Q: The target is a DUF3168 domain-containing protein from Pectobacterium: MTETDIYPLISDLSGGNVYPYIIPLNAEGEPAISPPWVVFSFVSQPSADVLCGPAETTSSVQFDVYAKTIAQAREICAEVIAALSPLAPGNQMLTQGHDTESSLYRCTAELQFID

The starting nanobody is: QVQLQESGGGLVQAGGSLRLSCAASGNTSSILLMGWYRQAPGKERELVASIYDVGLPIYADSVKGRFTISRDNAKNTVYLQMNSLKPEDTAVYYCAAITFEGVYSSRGYFRSYQYWGQGTQVTVSS

Predicted complex (target, then binder):
């Protein structure tokens, strides 16, 4: 599983502000786009070996939604999870926070996909 | 270290076309994002277009529908096809690359660096 399996399902969310790993930057190295946006990254892709079954590849993908309010961040995060339902992900963890450097609220979903 | 070399700038009449190229050398396997910025006299340098290594392009609103960015990963080269050029497109065009380096974690942490080319002049006459 790669970025090209994920992006088409979520590309219209957050007003089209969906990017892998890092958002577009301006010449000063600051965000070139306005919130809200979604960043997604593959955080692990271990191959599972089981003693009595076939090996499976598990991809853990983290979705970070940034927005000016926590309510908007949560709403978009839920939309991301719903849009990924065709891939039948394991819903592992949702977390929320406030990113001091950006002064934005964040909702993070980490989902697991078996390939 | 990443080194960037632009080419393809020049003088063109309004409505014309140019194609810019930017070749990357050095530690090119770490390049996540390559793109083009431009700086007109007396203005700040602005993003024109960028493309991720997975082929996702991004455009400034002022160039959407006129400019096309593409990337040849085998050559570590990015191209900017500029069509329907306007006098307002007159600027020095800089290639930029964003690299990442880091250890995968449960939160996908990465460290990034931004590298610049020397720039190529594009002049669009009316």

A: All structures and binding outcomes here are computational estimates, not measurements.

Q: Numbering sequentially along each chain, the first round changes the nanobody's I to V at position 58, F to Y at position 100 and Y to I at position 104. What happens?

A: I58 rests against target Y19 and P24, F100 has no stable partner, and Y104 meets target V43. The variant outperforms the start in silico and becomes the baseline. In a shifted pose, V58 keeps both partners, Y100 reaches target Y21 and I104 loses contact. The aromatic pairing may help, but no substitution can be credited alone.

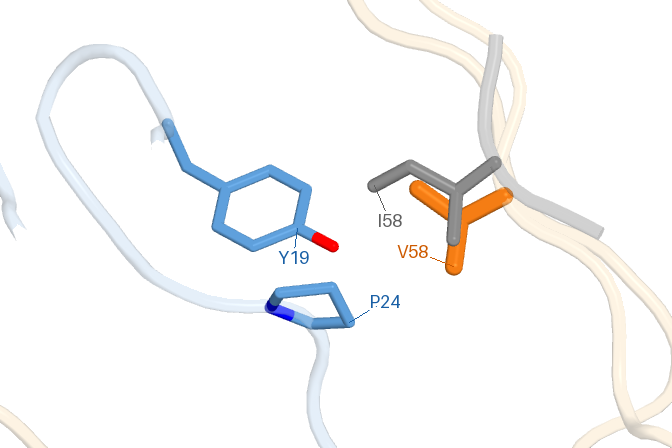
I to V at position 58, with the old side chain gray, the new orange, and target Y19 and P24 blue. In every panel, a dashed line is a polar contact in that particular model; some don't hold up in repeat predictions, and the text doesn't count them.

Q: What about L to Y at position 32?

A: L32, in CDR1, lies against target Y21. Predicted affinity is far lower. No reliable pose emerges, perhaps because the larger ring does not fit.

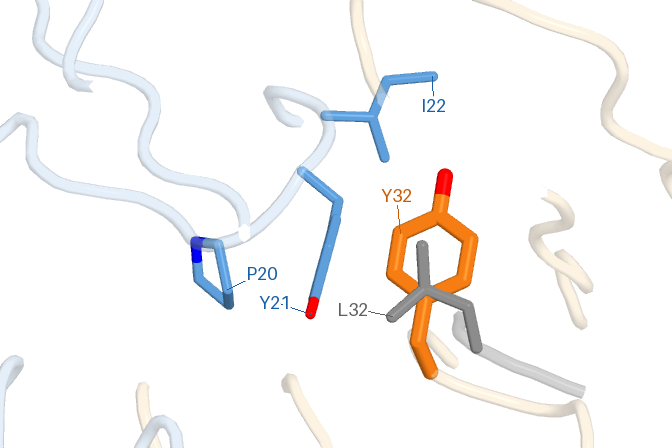
L to Y at position 32, with target P20, Y21 and I22.

Q: And Y to T at position 100?

A: Y100, in CDR3, also touches target Y21. Predicted binding is essentially unchanged, so the baseline stays. T100 loses that contact, but binder F110 picks up Y21 and binder Q114 hydrogen-bonds to the target's N26 backbone, possibly compensating.

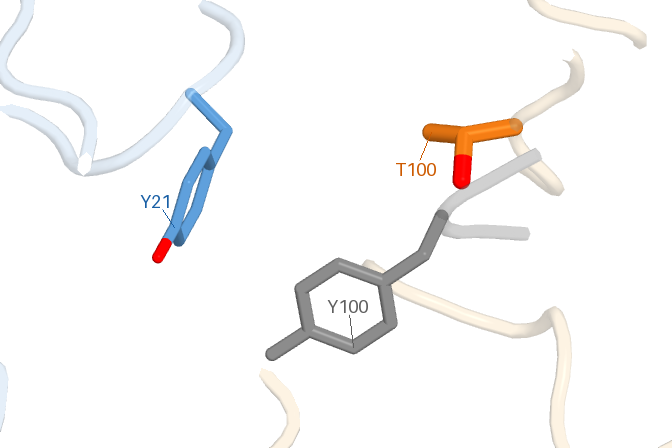
Y to T at position 100, with target Y21.

Q: How do I to F at position 98 and Y to F at position 109 fare?

A: I98 grazes target I22 and L25, while Y109 leans on target P31. The pair is predicted to weaken binding. The pose moves, with F98 pressing on I22 and L25 and F109 disengaging. Extra bulk at 98 may displace CDR3, though the lost hydroxyl could also matter.

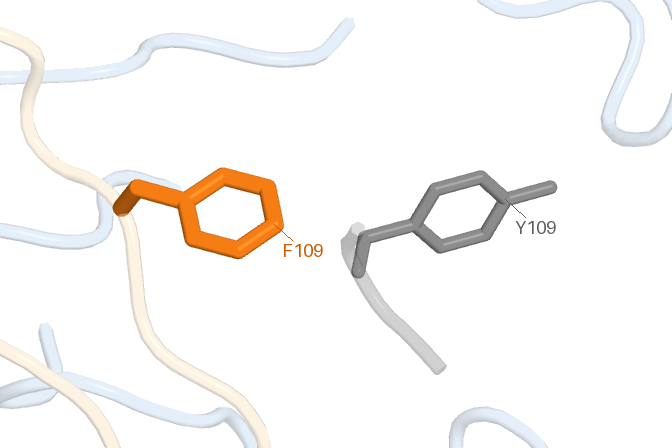
Y to F at position 109, with the old binder overlaid on the new pose.

Q: What follows from F to Y at position 110 and R to L at position 111?

A: F110 sits against target P31, and R111 skims target L25 and G29. This variant underperforms in silico. L111 finds target I22, but Y110 only brushes G29, so losing the ring's packing against proline may outweigh the gain.

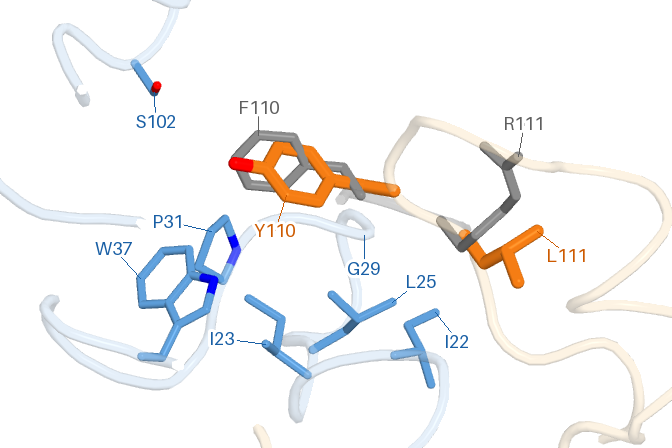
F to Y at position 110 and R to L at position 111, with target I22, L25, G29 and P31.

Q: Next come L to F at position 56, Y to R at position 100 and R to P at position 111.

A: L56 contacts target Y7 and Y19, Y100 covers target Y21, and R111 lightly touches target L25 and G29. Predicted affinity is lower. F56 spreads over target E3, Y7 and P20, and P111 meets target I22, but R100 scarcely reaches Y21. These contacts do not single out a cause.

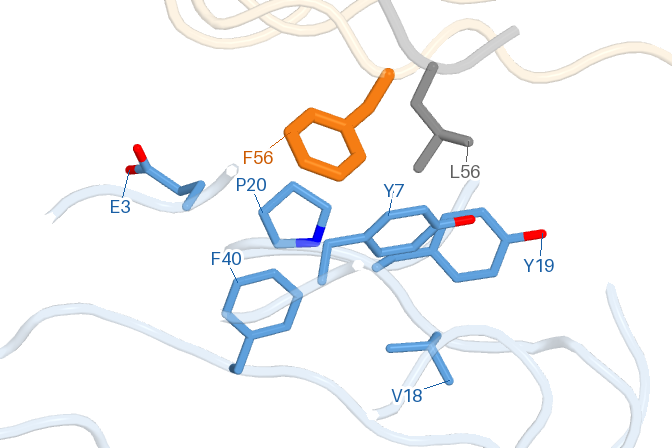
L to F at position 56, with target E3, Y7, Y19 and P20.

Q: What about Y to F at position 52, Y to R at position 100 and V to I at position 103?

A: Y52, in CDR2, nestles against target Y19, P20 and I22 and hydrogen-bonds to the I22 backbone. Y100 touches target Y21, and V103 both Y21 and I22. The variant is predicted to bind far worse. F52, lacking the hydroxyl, loses the bond and Y19, while R100 and I103 hold no lasting contacts. Any of these losses could contribute.

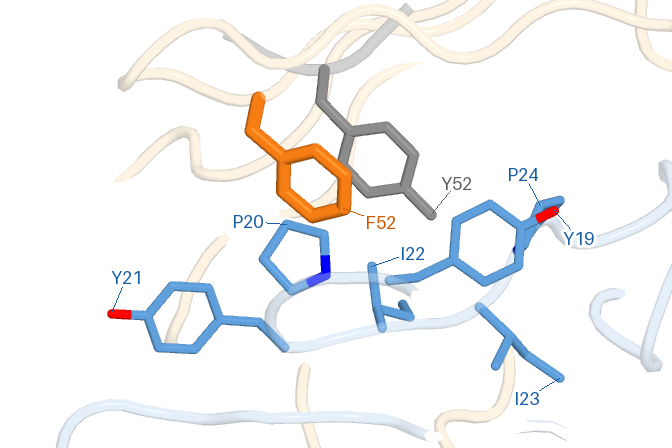
Y to F at position 52, with target Y19 through P24.

Q: And V to I at position 103 alone?

A: V103 lies on target Y21 and I22. Predicted affinity is higher, making this the baseline. I103 keeps both partners, while binder Y109 gains target Y21 and V39, plus a backbone-to-backbone hydrogen bond with target I23. The slightly larger hydrophobic side chain may seat CDR3 better, which points to the other substitutions for the previous round's loss.

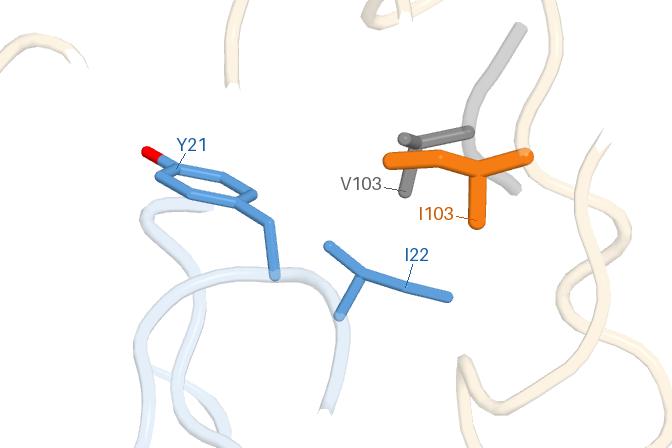
V to I at position 103, with target Y21 and I22.

Q: How about L to M at position 32 with Y to F at position 52?

A: L32 touches target Y21 and I22, and Y52 has its packing and bond to the I22 backbone. Together they are predicted to weaken binding greatly. There is no trustworthy pose to interpret, though the missing hydroxyl is again a suspect.

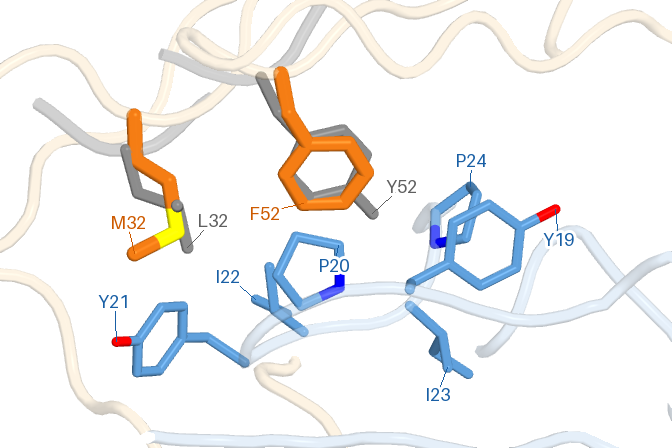
Y to F at position 52 and L to M at position 32, with target Y19 through P24.

Q: What comes of Y to R at position 100, G to S at position 108 and Y to P at position 109?

A: Y100 contacts target Y21, G108 grazes target Y66, and Y109 engages target Y21, I22, V39 and the I23 backbone. Predicted affinity is much lower. R100 keeps Y21 and forms a salt bridge with target E3, and S108 hydrogen-bonds to target E101, but P109 touches only target W37. Proline lacks both an aromatic ring and a backbone NH, losses the new polar contacts may not repay.

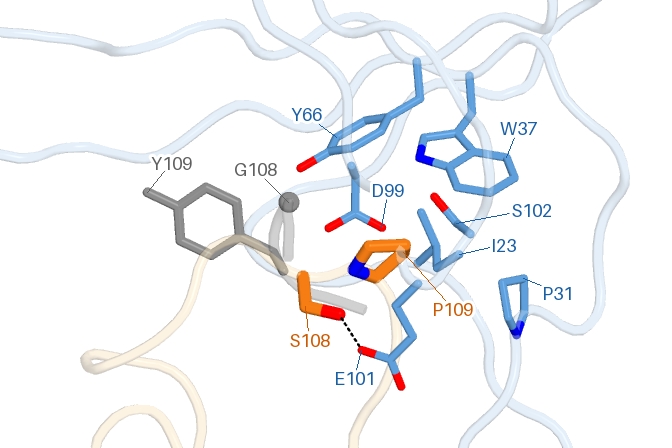
Y to P at position 109 and G to S at position 108, with the old binder overlaid on the new pose near target I23, W37, Y66 and E101.

Q: And Y to F at position 52 with G to D at position 108?

A: Y52 bonds to the target's I22 backbone, and G108 just reaches target Y66. The pair underperforms by a wide margin in silico. F52 retains its packing without the bond, and D108 finds no stable partner. Every F52 variant so far suggests that the hydroxyl matters, although none isolates it.

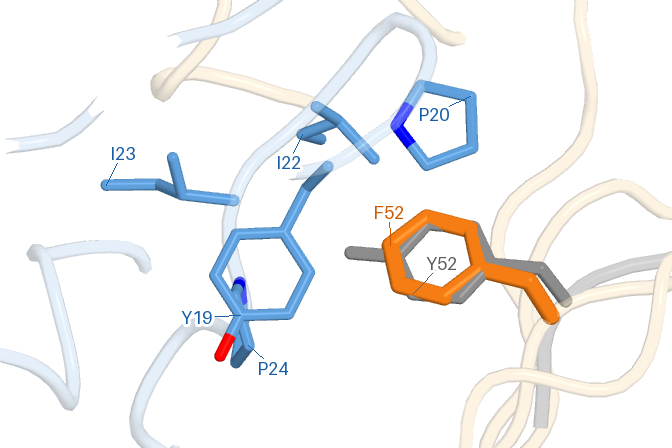
Y to F at position 52, with target Y19, P20 and I22.

Q: What about L to F at position 56, G to E at position 108 and Y to D at position 109?

A: L56 rests on target Y7, G108 skims target Y66, and Y109 holds target Y21 through I23 and V39. The variant is predicted to bind much worse. Its pose is uncertain; neighboring acidic side chains may suit this largely hydrophobic patch poorly.

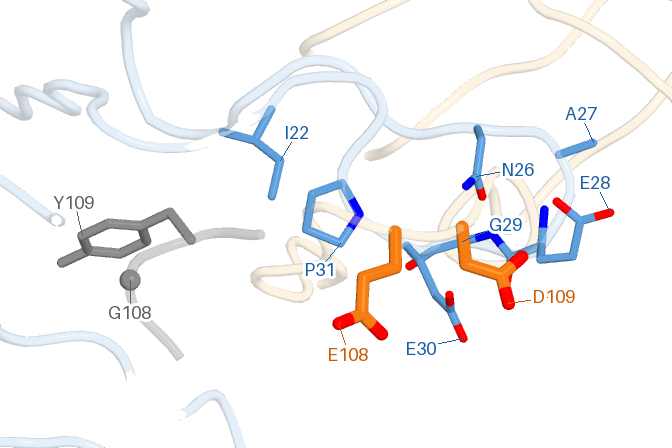
Y to D at position 109 and G to E at position 108, overlaid on the earlier pose near target I22 and N26 through P31.

Q: How do L to H at position 56 and R to Y at position 111 compare?

A: L56 contacts target Y7, while R111 brushes target I22, L25 and G29. Predicted affinity is far lower. H56 hydrogen-bonds to target Y7 and the V18 backbone, and Y111 grazes L25. Binder V58, I98 and Y109 each lose packing, which may cost more than those bonds supply.

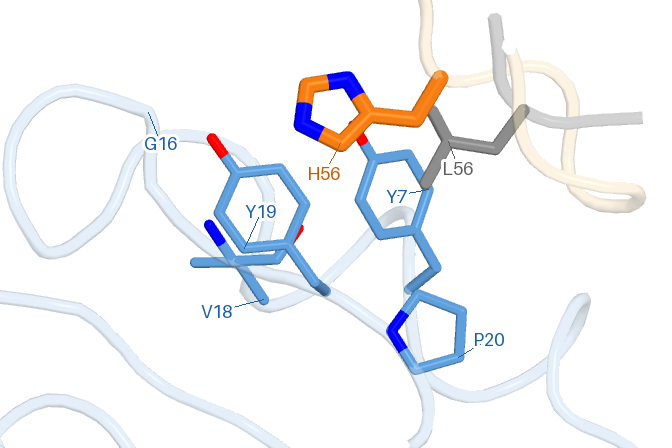
L to H at position 56, with target Y7, V18 and Y19.

Q: What does S to P at position 112 do?

A: S112 lightly touches target I22, L25 and G29. The substitution is predicted to weaken binding. P112 skims target E28 and G29, while binder R107 loses its salt bridge to target E101 and binder Y109 leaves target Y21. Proline's rigidity may reshape CDR3.

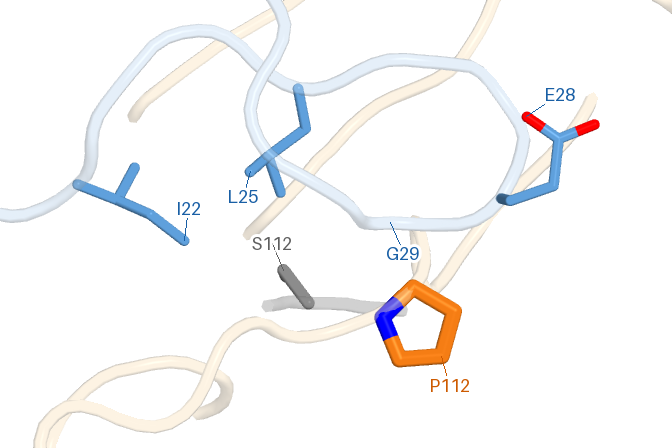
S to P at position 112, with target I22, L25, E28 and G29.

Q: And V to M at position 54 together with S to P at position 112?

A: V54 touches only target E3, and S112 grazes target I22, L25 and G29. The pair outperforms the baseline in silico, and both are kept. M54 stretches across target E3, T4, Y7 and P20, while P112 again skims E28 and G29. Since P112 alone underperforms, the gain probably comes from methionine's long, flexible side chain reaching along the target helix.

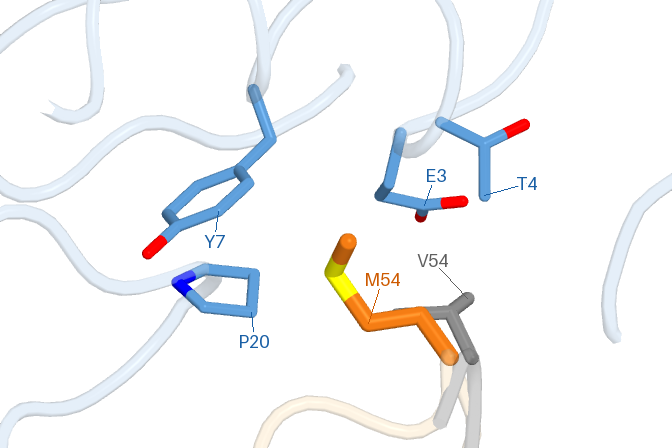
V to M at position 54, with target E3, T4, Y7 and P20.

Q: What about E to S at position 101?

A: The binder's E101 has no persistent target contact. Predicted affinity is about the same, and the baseline stands. S101 is equally unengaged, which likely explains the indifference.

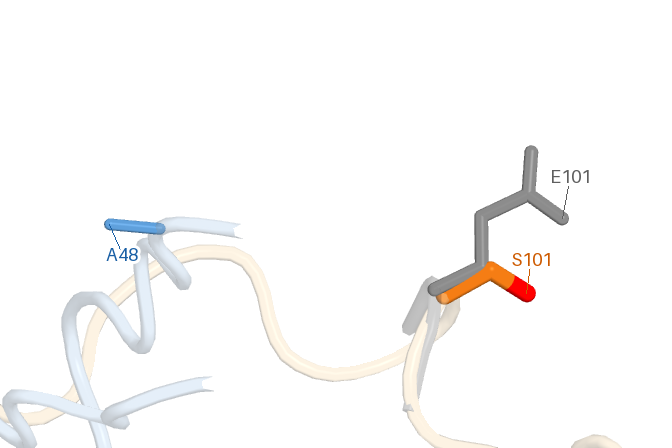
E to S at position 101, with target A48.

Q: Which design is best overall?

A: The one carrying M54, V58, Y100, I103, I104 and P112. It has a confidently modelled interface and is predicted to bind far better than the start: QVQLQESGGGLVQAGGSLRLSCAASGNTSSILLMGWYRQAPGKERELVASIYDMGLPVYADSVKGRFTISRDNAKNTVYLQMNSLKPEDTAVYYCAAITYEGIISSRGYFRPYQYWGQGTQVTVSS

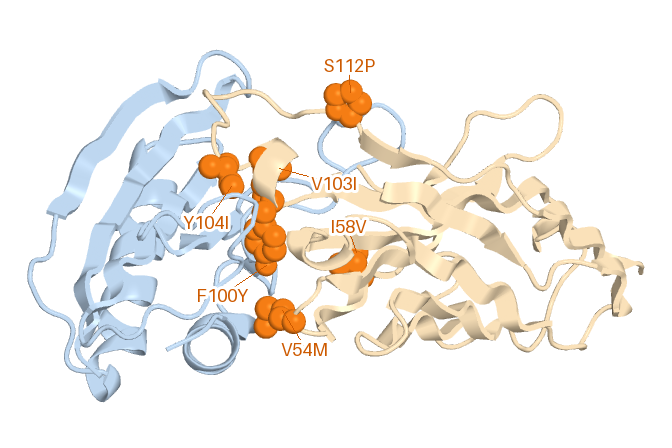
The final complex, with the target pale blue, the binder pale orange and side chains that differ from the start as orange spheres.

Q: What does this target want from a binder?

A: The predictions favor hydrophobic and aromatic coverage of target Y19 through A27 and the nearby helix. In CDR2, that means tyrosine at 52 for its backbone hydrogen bond, a long nonpolar side chain at 54, and aliphatic residues at 56 and 58. Binder L32, Y100 and I103 gather around target Y21, though 100 tolerates threonine. Binder F110 covers target I23, L25 and P31. The untested framework residues Y37, R45 and W116 hold the loop around target A27.

The predictions also favor keeping the binder's Y109, although its partners vary. They disfavor tyrosine at 32 and, judging only from combined substitutions, phenylalanine at 52, rings at 56, arginine at 100, replacing G108, and trading packing for new polar contacts.